# Designing a minibinder for an ABM domain-containing protein

The target is an ABM domain-containing protein from Pseudomonadota: MKHLIVSYAIKPDLVEENARLIRAVFDELNAQSPKGLRYAALRDDNGRFVHIVEQADGAPGLEEHASFRAFQKSFGDRCSARPEVRELAIIGAYAMMQDAAEYPAAG

The starting binder has 68 residues: QELSPEALRKLIIEMLFVAPWEYAHRNGGEGAEMSDAEYEEYLRIYRRLKRIYDERVRRERERRRRRR

Co-folded model of the target and the binder:
């Protein structure tokens, strides 16, 4: 019920770098398994990315991870336009992001 | 001004994703990467905001538990 979606477009020549930086974030998160964070990132074929984020109060935020700071420091410069943040209520979810299988190699 | 917990939560995420864009483009044009010093100042501001948010939500949960 309390998810925030971030949507943005990345300059064409920087799309793969943006994806690489995001991959490093998830590698760190999966290795550390921090509590109080639910987070996914998706991309399309046209340089648009979507992040779905929930951070519990009192839990360390994304910025406490070195990989996220590396992603974040140059993030604004990689964007071709202002990112958009929307608050969305969850209506339902089925079999989304379960296990490593939600970590597709198809991109 | 006292924002609702929902507004503070959204502001927290905007600080993580939108503020870096606004900072990079504060002088217009194609934007520029933050220096290390600029980034540390940004993190300091973000952490202050998050502390306010976490405390506000904690107080609201305590208030709800005391009602009947």

The binder lays two helices and their connecting loop against the target. The first helix covers a largely nonpolar patch that includes target Leu4, Val6, Phe68, Phe71, Phe75 and Val85. The loop and second helix face a polar rim that includes target Asp57, Glu63, Glu64, Gln72 and Lys73.

Every structure and binding effect here is computed, and none is measured. Each mutant is compared with the baseline, the best design so far. Substitutions are always in the binder, and target residues are identified as such.

## The first helix

Should alanine in place of Lys10, lysine in place of Ala24 and glutamate in place of Ala32 be considered a predicted gain in binding? No, a large loss is predicted. Lys24 forms a salt bridge with target Asp77, but Ala10 gives up packing on target Leu4 and Val85, and Glu32 finds no lasting partner. Neighboring first-helix residues also lose nonpolar contacts, which may outweigh the new charge pair.

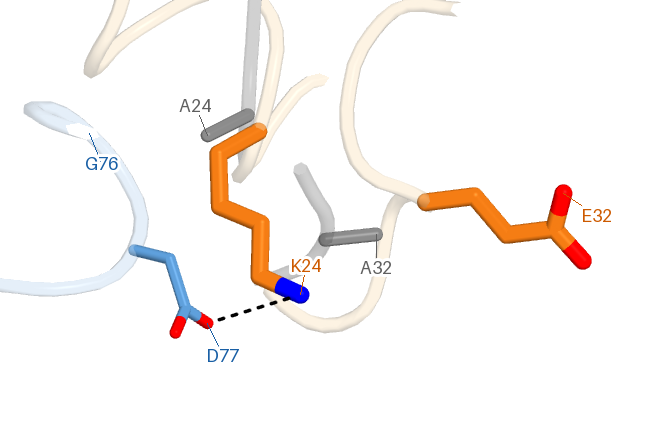
Lys24 and Glu32 near target Gly76 and Asp77, with old side chains gray, new ones orange and target residues blue. Each close-up shows one of several predicted models, with close polar atoms joined by dashes; some don't hold up in repeat predictions, and the text doesn't count them.

With phenylalanine in place of Ile13 and tryptophan in place of Phe17, is the target predicted to be bound less or more avidly? More avidly, and this mutant becomes the baseline. Trp17 keeps the contacts with target Val6, His51, Phe68, Phe71 and Phe75 and also reaches Val85. Phe13 stays on target Leu4, trading Val53 and Val85 for Glu87. The larger rings probably fill the patch better, though their contributions cannot be separated.

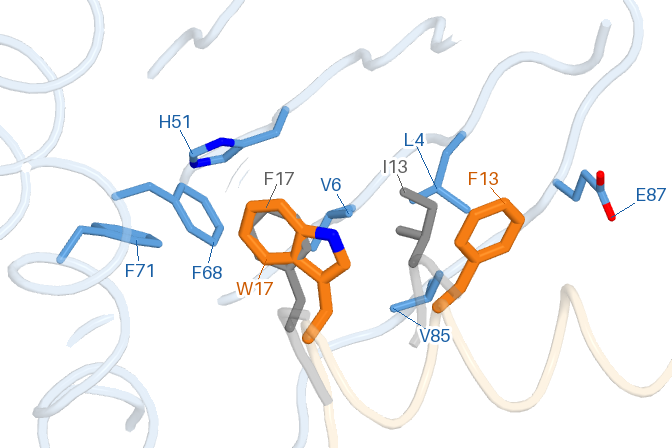
Phe13 and Trp17 among target Leu4, Val6, His51, Phe68, Phe71, Val85 and Glu87.

Does a mutant with lysine in place of Leu16, alanine in place of Trp17 and lysine in place of Trp21 show enhanced predicted affinity? No, it is greatly diminished, and the binder cannot be placed reliably. In the baseline, Leu16 touches target Phe68, Trp17 fills the aromatic patch and Trp21 lies across target Gly76, Cys79 and Ala81 through Pro83. Replacing all three plausibly dismantles the interface's nonpolar core.

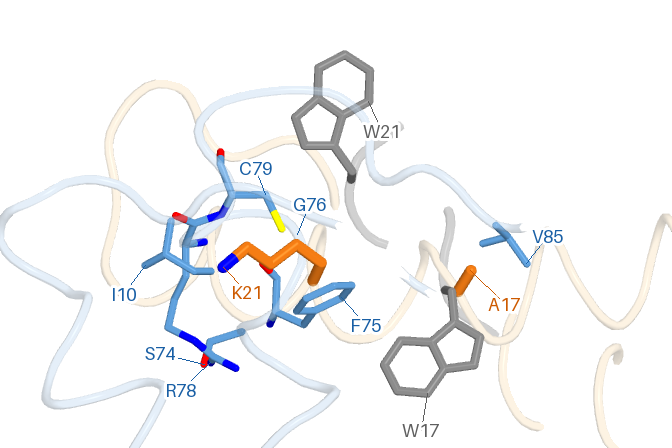
Ala17 and Lys21, laid onto the earlier design's pose, near target Phe75, Gly76, Cys79 and Val85.

Are lysine in place of Arg9 and histidine in place of Phe13 expected to increase affinity? No, little change is expected, and the baseline stays. Lys9 preserves the salt bridge with target Glu87 and adds one with target Asp57. His13 leaves target Glu87 but still rests on Leu4. Keeping a positive charge and a ring may be enough here.

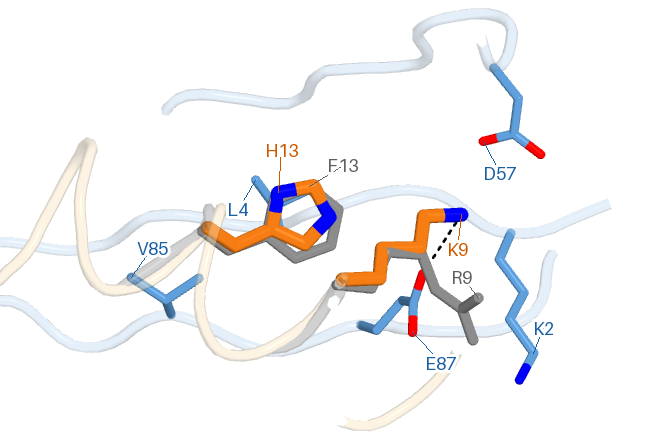
Lys9 and His13 beside target Lys2, Leu4, Asp57 and Glu87.

## The loop and its flanking helices

Do methionine in place of Ala24, serine in place of Glu30 and lysine in place of Arg47 count as a predicted gain? No, they lose binding in the model. Met24 merely repeats alanine's contacts. Ser30 drops the backbone hydrogen bond to target Lys11, Lys47 loses the salt bridge with target Glu64, and the loop releases target Lys73. These polar losses could explain the decline.

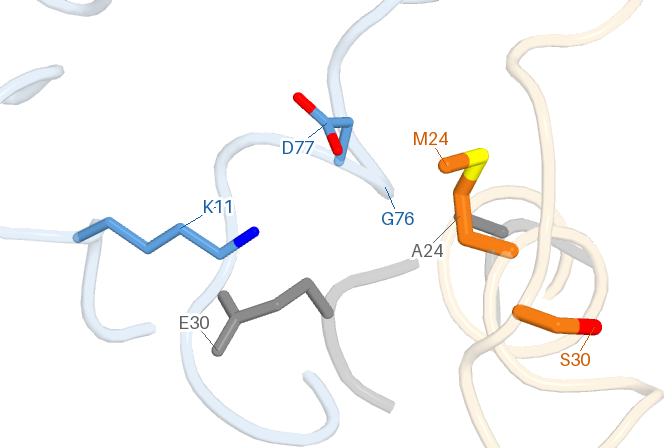
Met24 and Ser30 with target Lys11, Gly76 and Asp77.

Is binding predicted to be less or more avid with isoleucine in place of Arg9, leucine in place of Glu22 and glycine in place of Asn27? Less avid. Ile9 touches target Lys2 but cannot pair with Glu87, and Leu22 cannot pair with target Arg82. Position 27 has no stable contact either way, so the lost salt bridges are the likeliest cause.

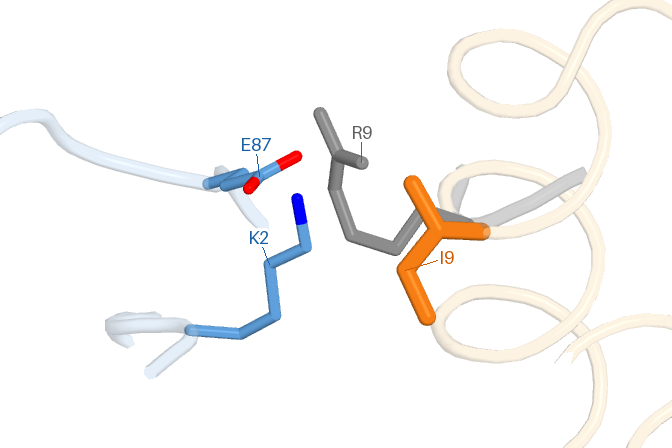
Ile9 beside target Lys2 and Glu87.

Is computed affinity enhanced by leucine in place of Arg9, glutamate in place of Met34 and glutamate in place of Tyr42? No, it is sharply diminished. Leu9 packs against target Lys2 and Glu87 without a salt bridge. Glu34 loses the backbone hydrogen bond to target Lys73, and Glu42 loses both packing and hydrogen bonding with target Gln72. The loop also slips from target Lys11 and Ser74, so the damage appears widespread.

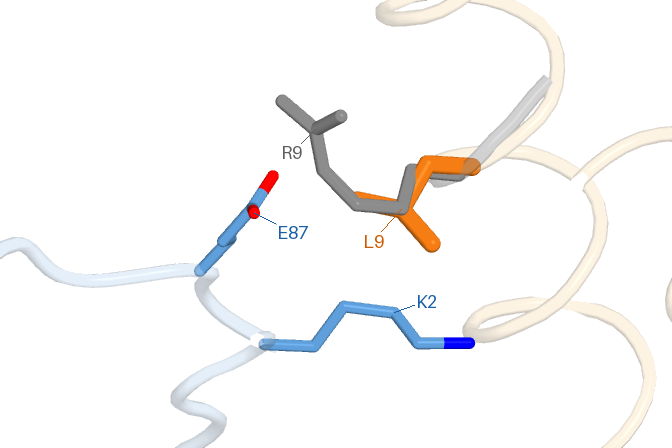
Leu9 beside target Lys2 and Glu87.

Should we expect higher affinity from lysine in place of His25, aspartate in place of Glu30 and tryptophan in place of Tyr42? No, a decrease is expected. Lys25 loses only glancing contacts, but Asp30 gives up the bond to target Lys11, and Trp42 touches target Gln72 without hydrogen bonding. Binder Trp21 and Met34 lose hydrogen bonds too, suggesting a poorer fit around the loop.

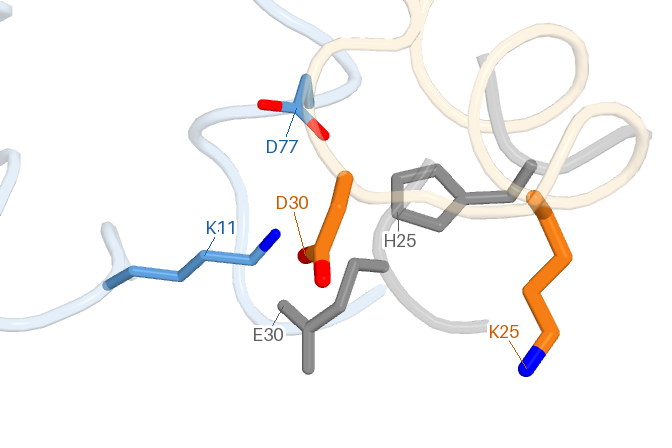
Lys25 and Asp30 with target Lys11 and Asp77, the old binder laid onto the new pose.

Should histidine in place of Phe13, isoleucine in place of Trp17 and glutamate in place of Val18 be considered a predicted gain? No, a loss is predicted. Ile17 touches target Val6, Pro83 and Val85 but abandons His51 and all three phenylalanines. Glu18 shifts from target Arg82 to Val85. Since His13 was tolerated earlier, the missing ring at position 17 is the leading suspect.

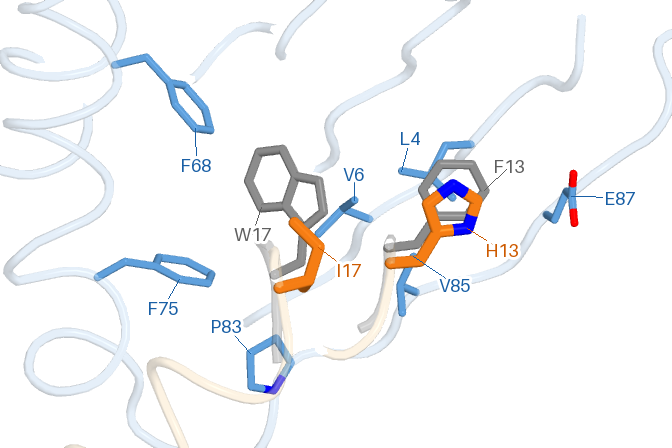
His13 and Ile17 among target Leu4, Val6, Phe68, Phe75, Pro83 and Val85.

## The polar rim

Would aspartate in place of Arg47 and alanine in place of Val57 make modelled binding less or more avid? Much less avid. Asp47 breaks the salt bridge with target Glu64 and brings a negative charge toward an acidic stretch, which is probably unfavorable. Ala57 no longer reaches target Asp57, removing another support for the second helix.

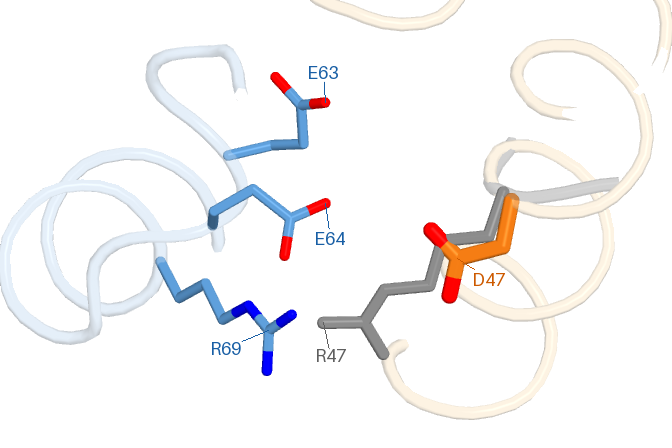
Asp47 with target Glu63, Glu64 and Arg69.

Does the mutant with tyrosine in place of Asp36 and alanine in place of Tyr42 show enhanced predicted affinity? No, it is diminished. Tyr36 lies against target Lys73 but cannot replace the salt bridge, while Ala42 is too short to reach target Gln72. Either loss could contribute.

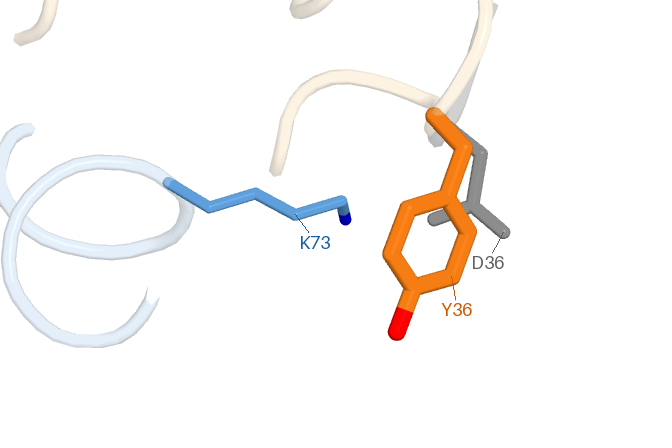
Tyr36 against target Lys73.

Are isoleucine in place of Trp21 and histidine in place of Glu33 expected to increase affinity? No, a large decrease is expected. Ile21 still touches target Gly76, Cys79 and Pro83, but loses Arg82 and Ala81. It has no ring NH to hydrogen bond to the latter's backbone. His33 forfeits the salt bridge with target Lys73, and other loop bonds vanish, suggesting that this whole edge loosens.

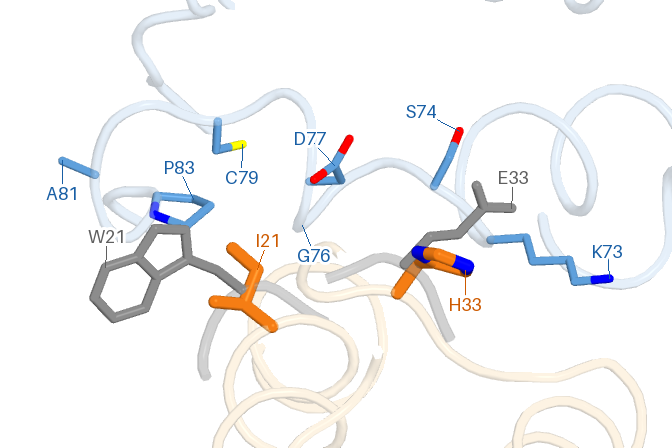
Ile21 and His33 near target Lys73, Ser74, Gly76, Cys79, Ala81 and Pro83.

Do aspartate in place of Ala24 and phenylalanine in place of Leu43 amount to a predicted gain? No, the computed effect is about neutral, so neither is kept. Asp24 adds a hydrogen bond to the backbone of target Asp77, and Phe43 repeats leucine's contacts with target Glu63 and Arg69. Hydrogen bonds lost from binder Lys50 and Tyr53 may offset the additions.

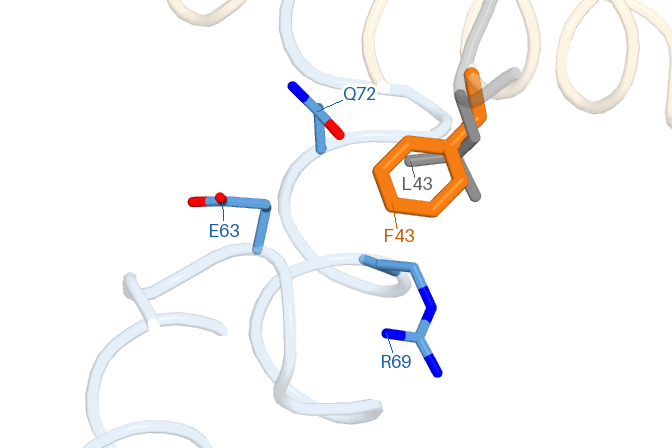
Phe43 beside target Glu63, Arg69 and Gln72.

Is the target predicted to be bound less or more avidly with aspartate in place of Glu6, phenylalanine in place of Tyr39 and leucine in place of Tyr46? More avidly, and all three join the baseline. Phe39 keeps its packing on target Arg69, Gln72 and Lys73 but loses the hydrogen bond to Gln72. Leu46 still touches target Glu63, and Asp6 only grazes target Lys2. Binder Asp54 gains a hydrogen bond to target Gly58, but so it does in several mutants that score no better, and the contacts leave the gain unexplained.

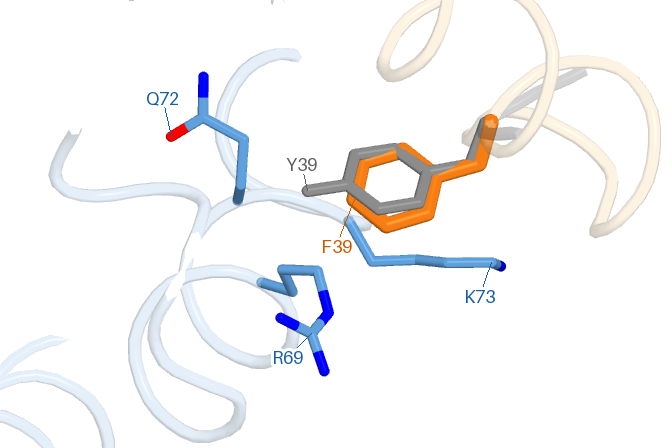
Phe39 against target Arg69, Gln72 and Lys73.

## The aromatic patch and its surroundings

Is predicted affinity enhanced by lysine in place of Pro20, leucine in place of Met34 and leucine in place of Val57? No, it is greatly diminished. Leu34 and Leu57 keep their predecessors' contacts, whereas Lys20 leaves target Phe75 for Gln72. A charged chain may suit this nonpolar edge poorly, although the modest contact changes hardly explain so large a drop.

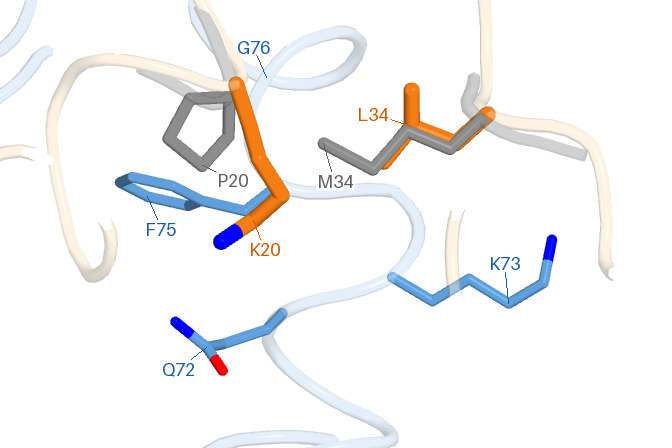
Lys20 and Leu34 near target Gln72, Lys73, Phe75 and Gly76.

Are serine in place of Asp6, phenylalanine in place of Trp17 and glutamate in place of Asp36 expected to raise affinity? No, a decrease is expected. Ser6 hydrogen bonds to target Glu87, but Phe17 falls short of target Val85, and Glu36 loses the salt bridge with target Lys73 despite keeping its charge. The result fits a preference for tryptophan at 17 without isolating it.

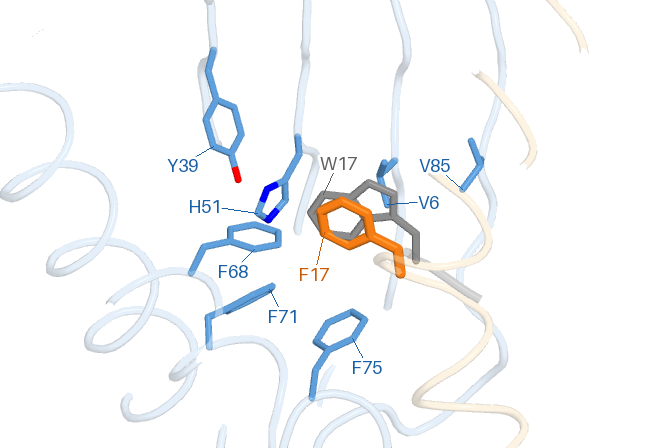
Phe17 among target Val6, His51, Phe68, Phe71, Phe75 and Val85.

Should leucine in place of Ile12, methionine in place of Leu16 and arginine in place of Lys50 be considered a predicted gain? Yes, binding improves in the model, and all three are kept. Arg50 exchanges a hydrogen bond to the backbone of target Ala59 for packing on Gly61 and a salt bridge with Glu63. Met16 stays on target Phe68 but loses a backbone hydrogen bond to Gln72, as binder Tyr42 loses its own bond to that glutamine. Position 12 makes no lasting contact. The new charge pair is a plausible, unproven source of the gain.

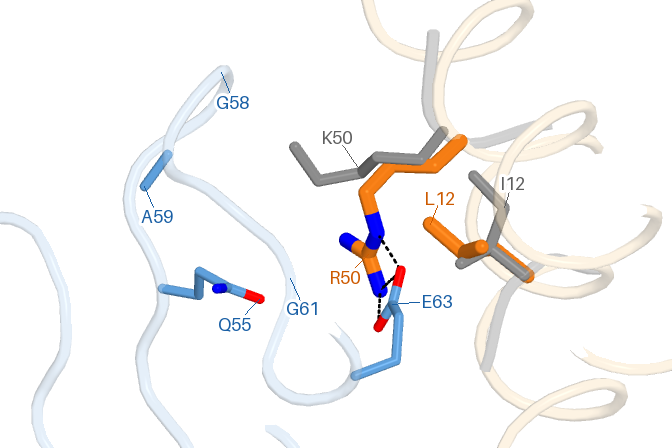
Arg50 and Leu12, with target Gln55, Gly58, Ala59, Gly61 and Glu63.

## What this target wants from a binder

The best design carries Asp6, Leu12, Phe13, Met16, Trp17, Phe39, Leu46 and Arg50. Its modelled interface is confident, and its predicted binding is far better than the starting design's.

Its sequence is: QELSPDALRKLLFEMMWVAPWEYAHRNGGEGAEMSDAEFEEYLRILRRLRRIYDERVRRERERRRRRR

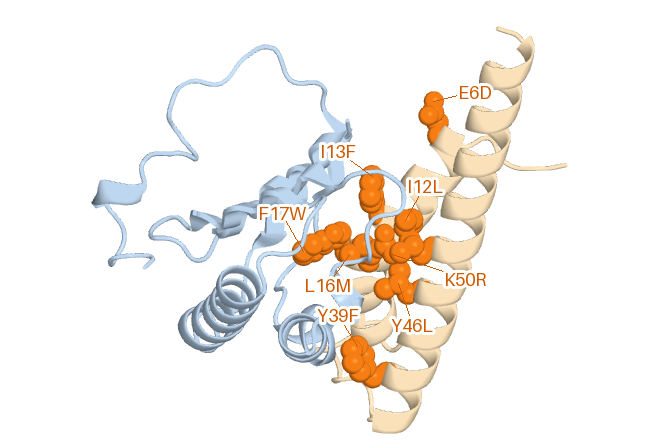
The final complex, with the target pale blue, the binder pale orange and side chains that differ from the start as orange spheres.

The predictions favor a bulky core on the first helix: Trp17 in the target's aromatic patch, Trp21 reaching the backbone of target Ala81, a ring at 13 and nonpolar residues at 16 and 20. Around it, they favor complementary charges: positive at 9, 47 and 50 for target Glu87, Glu64 and Glu63, and negative at 22 for target Arg82 and at 33 and 36 for target Lys73. Binder positions 39 and 46 manage well without hydroxyl groups.

The predictions disfavor shrinking either tryptophan, putting lysine in the core, removing charge pairs, and disturbing binder Glu30, Met34 or Tyr42. Even a substitution that keeps the charge can lose a salt bridge. Because substitutions come in groups, these preferences remain inferences about individual positions.